Q: How does a nanobody grip a site where greasy leucines and phenylalanines lie among charged and polar groups? The target is the reverse transcriptase zinc-binding domain-containing protein of Cannabis sativa, possibly just one domain of it.

Target: MRKAVECTQSWIVFSLMKAAHKVDYARNIWNRMVLPKHRFIGWQIVNNQLLTRDNLSRFLSISSPLCPVCCRENESHQHLFVHCCFTRKLTCEITKWCGQFDWPDDLNRWFSKAANNMQERIINTVILATLYTVWTNRNSCIFELSCKTVCTLSKEIKSCVKFRCLMGCNGGKGKLDRYICNLVLSAGSRTAAVL

Starting nanobody: EVQLVESGGGLVQAGGFLRLSCELRGSTFITAFMAWFRQAPGKEREFVAGMAGITLYAEFVKGRFTISRDNAKSTVYLQMSSLKPEDTAIYFCARLIDADYFTLLPSGFYWGRGTQVTVSS

Here is the predicted structure of the unmutated complex.
Amino acid sequence: MRKAVECTQSWIVFSLMKAAHKVDYARNIWNRMVLPKHRFIGWQIVNNQLLTRDNLSRFLSISSPLCPVCCRENESHQHLFVHCCFTRKLTCEITKWCGQFDWPDDLNRWFSKAANNMQERIINTVILATLYTVWTNRNSCIFELSCKTVCTLSKEIKSCVKFRCLMGCNGGKGKLDRYICNLVLSAGSRTAAVL
Amino acid sequence: EVQLVESGGGLVQAGGFLRLSCELRGSTFITAFMAWFRQAPGKEREFVAGMAGITLYAEFVKGRFTISRDNAKSTVYLQMSSLKPEDTAIYFCARLIDADYFTLLPSGFYWGRGTQVTVSS
Repeated sequence: MRKAVECTQSWIVFSLMKAAHKVDYARNIWNRMVLPKHRFIGWQIVNNQLLTRDNLSRFLSISSPLCPVCCRENESHQHLFVHCCFTRKLTCEITKWCGQFDWPDDLNRWFSKAANNMQERIINTVILATLYTVWTNRNSCIFELSCKTVCTLSKEIKSCVKFRCLMGCNGGKGKLDRYICNLVLSAGSRTAAVL
Repeated sequence: EVQLVESGGGLVQAGGFLRLSCELRGSTFITAFMAWFRQAPGKEREFVAGMAGITLYAEFVKGRFTISRDNAKSTVYLQMSSLKPEDTAIYFCARLIDADYFTLLPSGFYWGRGTQVTVSS
């Protein structure tokens, strides 16, 4: 009981996230383009530390195990962030916007990959912003009894990513990186093309 | 400033009932996760019950205590029944600081001053 609560607190401190830097399962969260709060939530996801209803039910009596977003299946990290029908609609919209990747089926495997170029760093930024937004919307469903639409959330994610990508591109020395960043963001502004 | 004002504590015989009340001032109530914790002498503060949209109970109090809220009064209640001497403690009202950082640890909450509940045998 207490271990799940204590584990959640221990992941709050930014210095604990720094200590996890460079381990395989956390390599994709250490990217300067990603907001610190997105990195922290991403780190909690890879460690299964968020208080989803499956985690809460291990030490508390809860009134419902169902995902508060879709209300169709029991809530777990894998359900909420990968398989939930609402999340799938959102990630489908986001991945079509980027035009370049499928949403990860296995978040732990994805978190262990390295981002070796600007395009991969942009994709990591998109994924982490989306994961954070899924989590905050889930909390709004519970605490505010208000869920946002896919359209609203996708606009928020796109705006955040565009801003972070512009900040992540260096002037002068980063001309190629800035060009690639602008090209990817411009392509992501159009409907994804499939040959 | 966030303020939590508890009331309703007192002395009661074993098997009795009490209703604790807590009014939240200086913060949004409707969206708040509100909780009751308790601390017996020489023990750590422990979660009793919490509420926002759904209800959460510690396993030791399930069935004897009921948490509820009145949004018009910005007040959360703990209806306590079948009280036992081991329920003797200071009962604290608490409000979660940040829903996006959900925790049951004391550092995650704003706290009331507490109200004493004493159950005599």

A: In principle, it must cover the greasy groups without leaving buried polar ones unpartnered. Every structure and change in binding here is a prediction, not a measurement. Numbering runs sequentially along each chain, not by an antibody scheme.

Q: What is the verdict on p.Leu56Met, in the binder's CDR2 loop?

A: Predicted to be beneficial, so it becomes the incumbent, the design that subsequent mutations build on and are compared with. The leucine rests against target Leu60 and Ile62; methionine keeps both and adds target Leu56. Its flexible, unbranched chain probably reaches further into this hydrophobic patch.

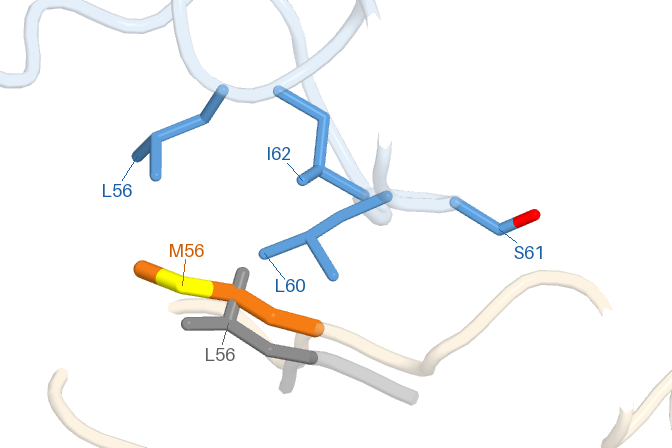
The p.Leu56Met site, with the old side chain gray, the new one orange, and target Leu56, Leu60, Ser61 and Ile62 blue. In every panel, a dashed line is a polar contact in that particular model; the text counts only contacts that most of the models share.

Q: Say p.Leu104Ser goes into CDR3. Gain, loss, or no real change?

A: A predicted loss. Leucine covers target Phe59, whereas serine only grazes target Ile12. The binder repositions, bringing its Thr103 against target Leu51 but losing contacts with target Leu56, Trp135 and Phe143. A small polar group seems a poor substitute beside an aromatic ring.

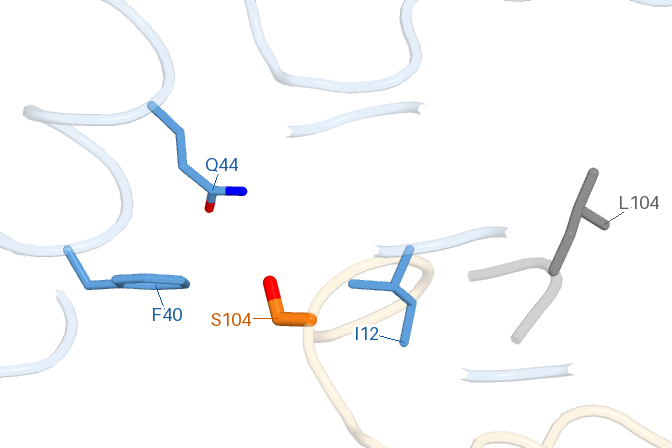
The p.Leu104Ser site with target Ile12, Phe40 and Gln44, the old binder overlaid on the new pose.

Q: Does p.Ala99Gly, in CDR3, sacrifice binding strength?

A: No, predicted strength is about preserved, though the incumbent stays. The backbone hydrogen bond to target Asn139 survives while the contact with target Phe143 goes, suggesting that alanine's methyl group contributes little.

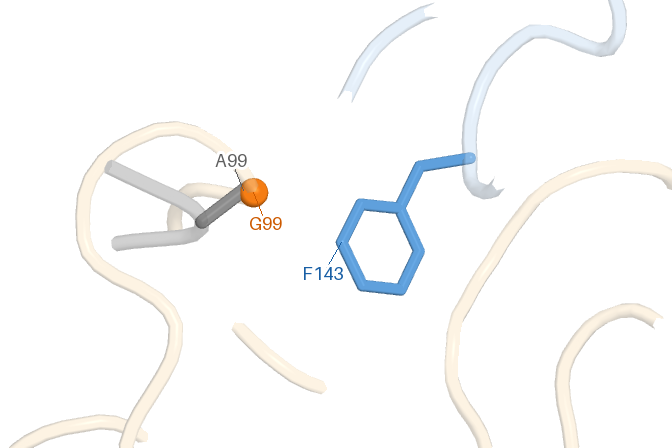
The p.Ala99Gly site beside target Phe143.

Q: Is p.Thr31Tyr, in CDR1, tolerated without loss of affinity?

A: Yes, with modelled affinity essentially unchanged, so it isn't adopted. Threonine already meets target Phe143 and Glu144. The larger tyrosine also reaches target Leu145, to no evident advantage.

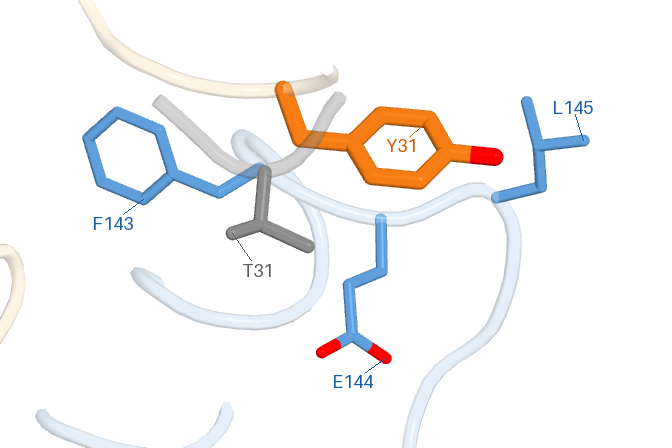
The p.Thr31Tyr site with target Phe143, Glu144 and Leu145.

Q: Any binding benefit from p.Ala99Asp?

A: None. It's a severe predicted liability, leaving no reliable bound arrangement. Alanine lies against target Phe143 and bonds to target Asn139. Since glycine is tolerated, the likely trouble is added bulk or negative charge near target Phe143 and Glu144.

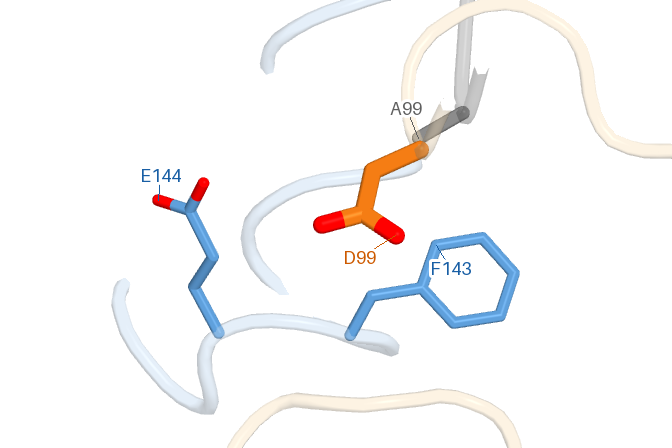
The p.Ala99Asp site with target Phe143 and Glu144.

Q: And the verdict on p.Met56Phe?

A: Strongly detrimental in the prediction. Methionine nestles among target Leu56, Leu60 and Ile62, but with phenylalanine the binder cannot be placed convincingly. Leucine and methionine both fit, so the rigid ring may be the wrong shape despite being hydrophobic.

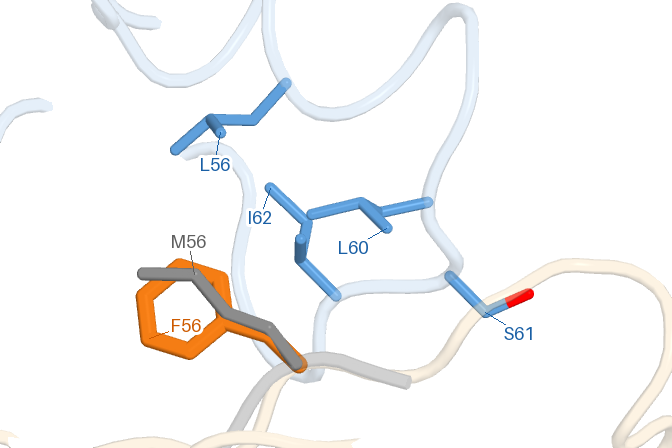
The p.Met56Phe site with target Leu56, Leu60, Ser61 and Ile62.

Q: Suppose CDR3 carries p.Asp100Ala. Gain, loss, or no real change?

A: No real change is expected, and the incumbent stands. Alanine gives up contact with target Thr136 but retains the backbone hydrogen bond to target Trp135. The carboxylate appears dispensable.

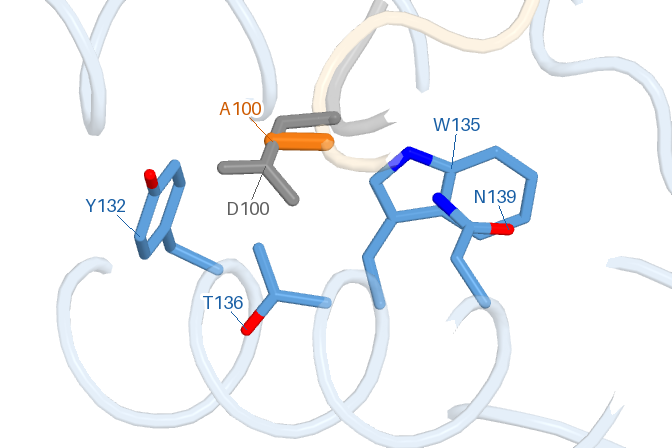
The p.Asp100Ala site with target Tyr132, Trp135, Thr136 and Asn139.

Q: Does p.Phe33Val/p.Thr103Ile/p.Ser107Leu sacrifice binding strength?

A: Yes, predicted strength falls sharply, and no trustworthy complex emerges. In the incumbent, CDR1's Phe33 leans on target Phe143, while CDR3's Thr103 and Ser107 merely brush target Leu51 and Gln9, respectively. Losing the ring or crowding CDR3 could be responsible; this trial cannot separate them.

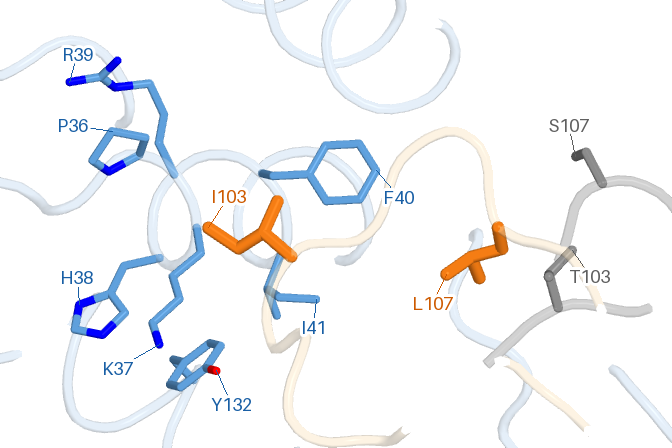
The p.Thr103Ile/p.Ser107Leu sites with target Pro36 through Ile41 and Tyr132, the variant overlaid on the earlier pose.

Q: Is p.Tyr57Gly, in CDR2, tolerated without loss of affinity?

A: No, computed affinity drops. Tyrosine's backbone bonds to that of target Ser61, whereas glycine only skims target Arg53, Ser63 and Ser64. The binder moves, and its Thr55 trades a backbone bond with target Ser63 for contacts with target Ile142. Glycine's flexibility may loosen the backbone pairing.

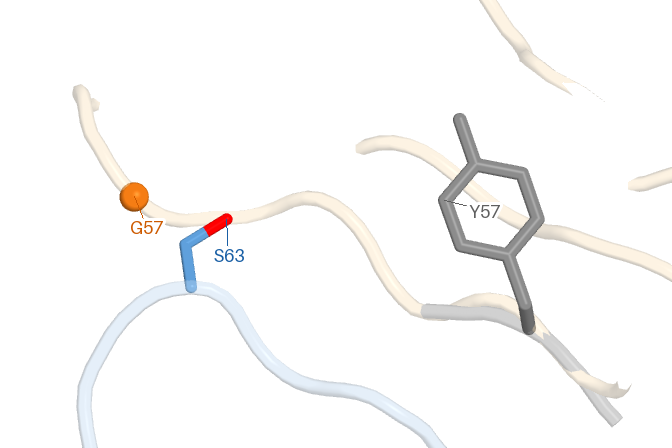
The p.Tyr57Gly site with target Ser63, the old binder overlaid on the new pose.

Q: Any benefit from p.Ile30Val/p.Gly53Leu, in CDR1 and CDR2?

A: None, the pair is a large predicted liability. Binder position 30 has no lasting contact either way. Glycine lightly touches target Ile142; leucine meets target Leu145 instead, and binder Tyr101 loses target Ile41. The loop may need glycine's compactness, but neither mutation is isolated, and the contacts hardly explain so large a drop.

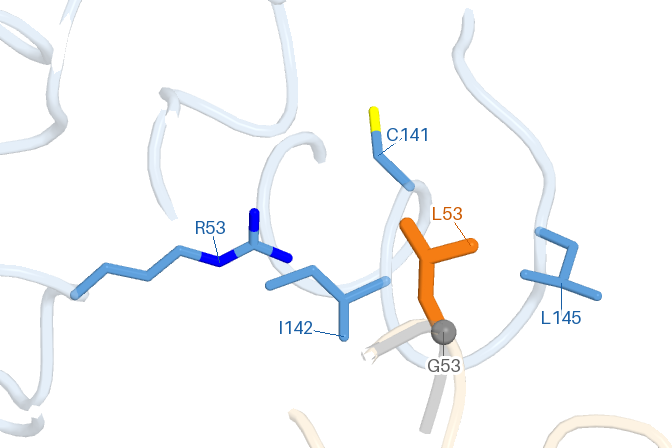
The p.Gly53Leu site with target Arg53, Cys141, Ile142 and Leu145.

Q: Verdict on p.Phe33Tyr/p.Asp100Ser/p.Tyr110Gly?

A: Predicted to be highly detrimental, with no dependable placement. Beforehand, binder Phe33 contacts target Phe143, binder Asp100 contacts target Trp135 and Thr136, and CDR3's Tyr110 has no consistent target partner. Because alanine is tolerated at 100, suspicion leans toward the new hydroxyl at 33 or lost loop support at 110, without proof.

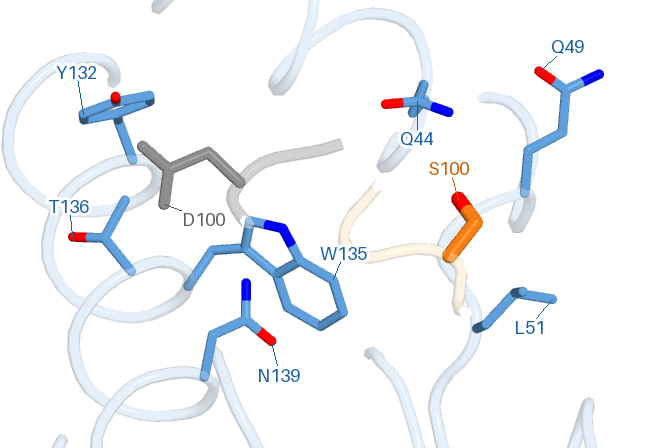
The p.Asp100Ser site with target residues including Tyr132, Trp135, Thr136 and Asn139, the variant overlaid on the earlier pose.

Q: Say the binder takes p.Ile30Ser/p.Asp100Arg. Gain, loss, or no real change?

A: A predicted gain, and both mutations enter the incumbent. Binder position 30 still makes no stable contact. Arginine keeps target Thr136, and its backbone bond goes to target Asn139 in place of Trp135. Binder Tyr101 leaves target Phe40 and gains a hydrogen bond to target Tyr132. These bonds may outweigh arginine's closeness to the similarly charged target Lys37, though either mutation could deserve the credit.

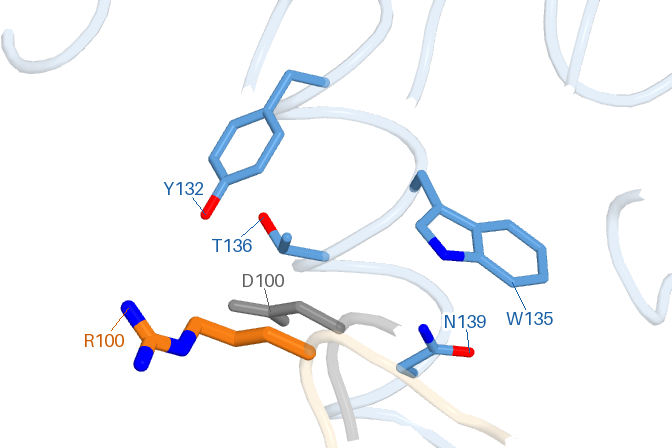
The p.Asp100Arg site with target Tyr132, Trp135, Thr136 and Asn139.

Q: Does p.Ile54Leu/p.Ala99Gly/p.Phe102Trp, spanning CDR2 and CDR3, sacrifice strength?

A: Yes, the predicted sacrifice is large. The binder resettles, with its residue 54 adding target Ile62, Ser63 and Ser64 to Arg53, and its residue 99 bonding to target Glu144 instead of Asn139. But where phenylalanine bridges target Leu51, Leu56 and Phe143, tryptophan holds nothing steadily. That lost hydrophobic anchor is a plausible cause, though not isolated here.

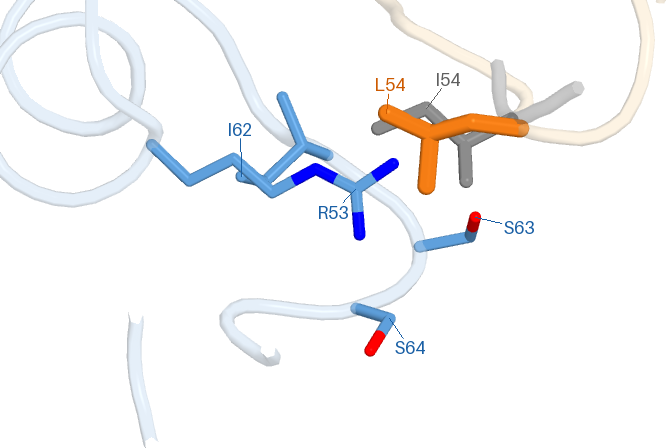
The p.Ile54Leu site with target Arg53, Ile62, Ser63 and Ser64.

Q: Is p.Thr55Ile/p.Ala99Gly/p.Ser107Asp tolerated without loss of affinity?

A: Yes, predicted affinity even improves, making this the incumbent. Binder position 55 keeps its bonds to target Ser63, which use its backbone, and 107 stays uninvolved. Glycine exchanges alanine's hold on target Asn139, Phe143 and Glu144 for glancing contact. As the binder adjusts, its Ile54 reaches target Ile142 and its Leu96 reaches target Phe143. That hydrophobic contact may offset binder Asp98 approaching the negative target Glu144, but no single mutation can be credited.

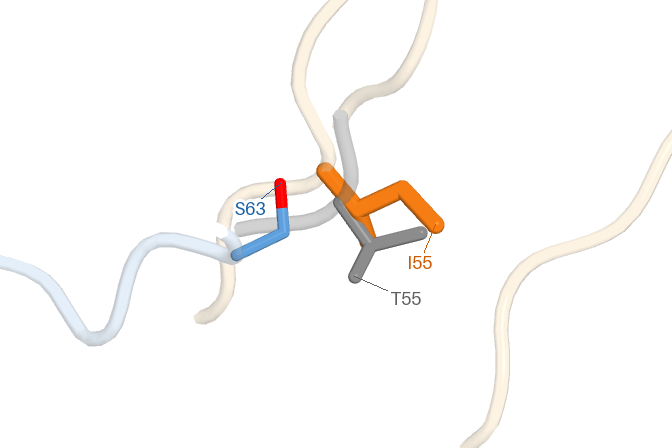
The p.Thr55Ile site beside target Ser63.

Q: Any binding benefit from p.Phe102Trp alone?

A: None, it's a major liability as modelled. Tryptophan keeps target Phe143 but swaps target Leu51 for Leu60. The binder is displaced: its Met56 loses target Leu56, and its Arg100 and Tyr101 lose their hydrogen bonds to target Asn139 and Tyr132. The double ring is probably too bulky, consistent with the earlier tryptophan trial.

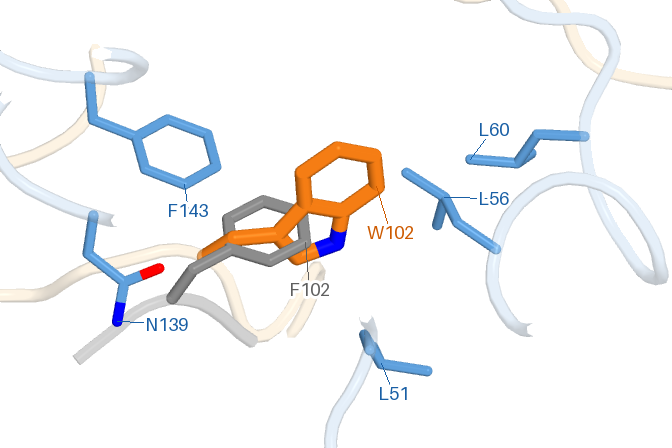
The p.Phe102Trp site with target Leu51, Leu56, Leu60, Asn139 and Phe143.

Q: Verdict on p.Phe109Tyr, in CDR3?

A: Beneficial in the prediction, and it is kept. Neither ring engages the target consistently, although binder Glu59 now lies against target Phe59. The added hydroxyl may act indirectly; the contacts don't show how.

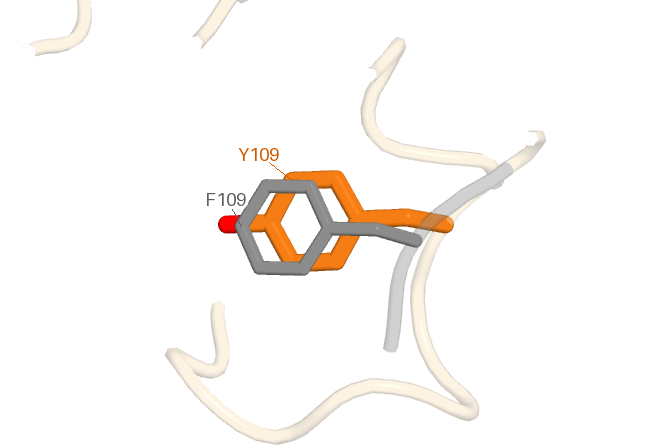
The p.Phe109Tyr site, with no target residue near enough to draw.

Q: Which design is best overall?

A: This last incumbent, predicted to bind far better than the start. It carries p.Ile30Ser/p.Thr55Ile/p.Leu56Met/p.Ala99Gly/p.Asp100Arg/p.Ser107Asp/p.Phe109Tyr.

Its sequence: EVQLVESGGGLVQAGGFLRLSCELRGSTFSTAFMAWFRQAPGKEREFVAGMAGIIMYAEFVKGRFTISRDNAKSTVYLQMSSLKPEDTAIYFCARLIDGRYFTLLPDGYYWGRGTQVTVSS

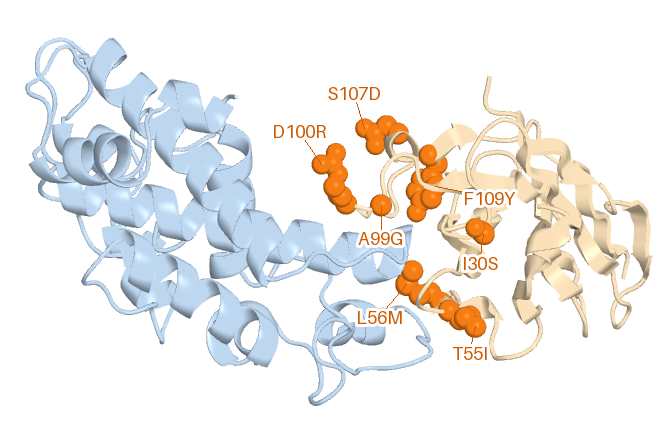
The final complex, with the target pale blue, the binder pale orange and side chains differing from the start as orange spheres.

Q: So what does this target want from a binder?

A: The predictions favor hydrophobic side chains of closely matched size: binder Met56 against target Leu56, Leu60 and Ile62, binder Phe102 against target Leu51 and Phe143, and binder Leu104 against target Phe59. Binder Phe33 and Leu96 also flank target Phe143.

They favor backbone pairing of binder positions 55 and 57 with target Ser63 and Ser61, and a hydrogen bond from binder Tyr101 to target Tyr132. On the binder, 99 is best kept small and 109 prefers tyrosine, while 31 and 100 allow some variety.

They disfavor phenylalanine at binder position 56, glycine at 57, aspartate at 99, tryptophan at 102 and serine at 104. Keeping binder Phe33 and Gly53 also looks prudent, though that evidence comes only from combined mutations.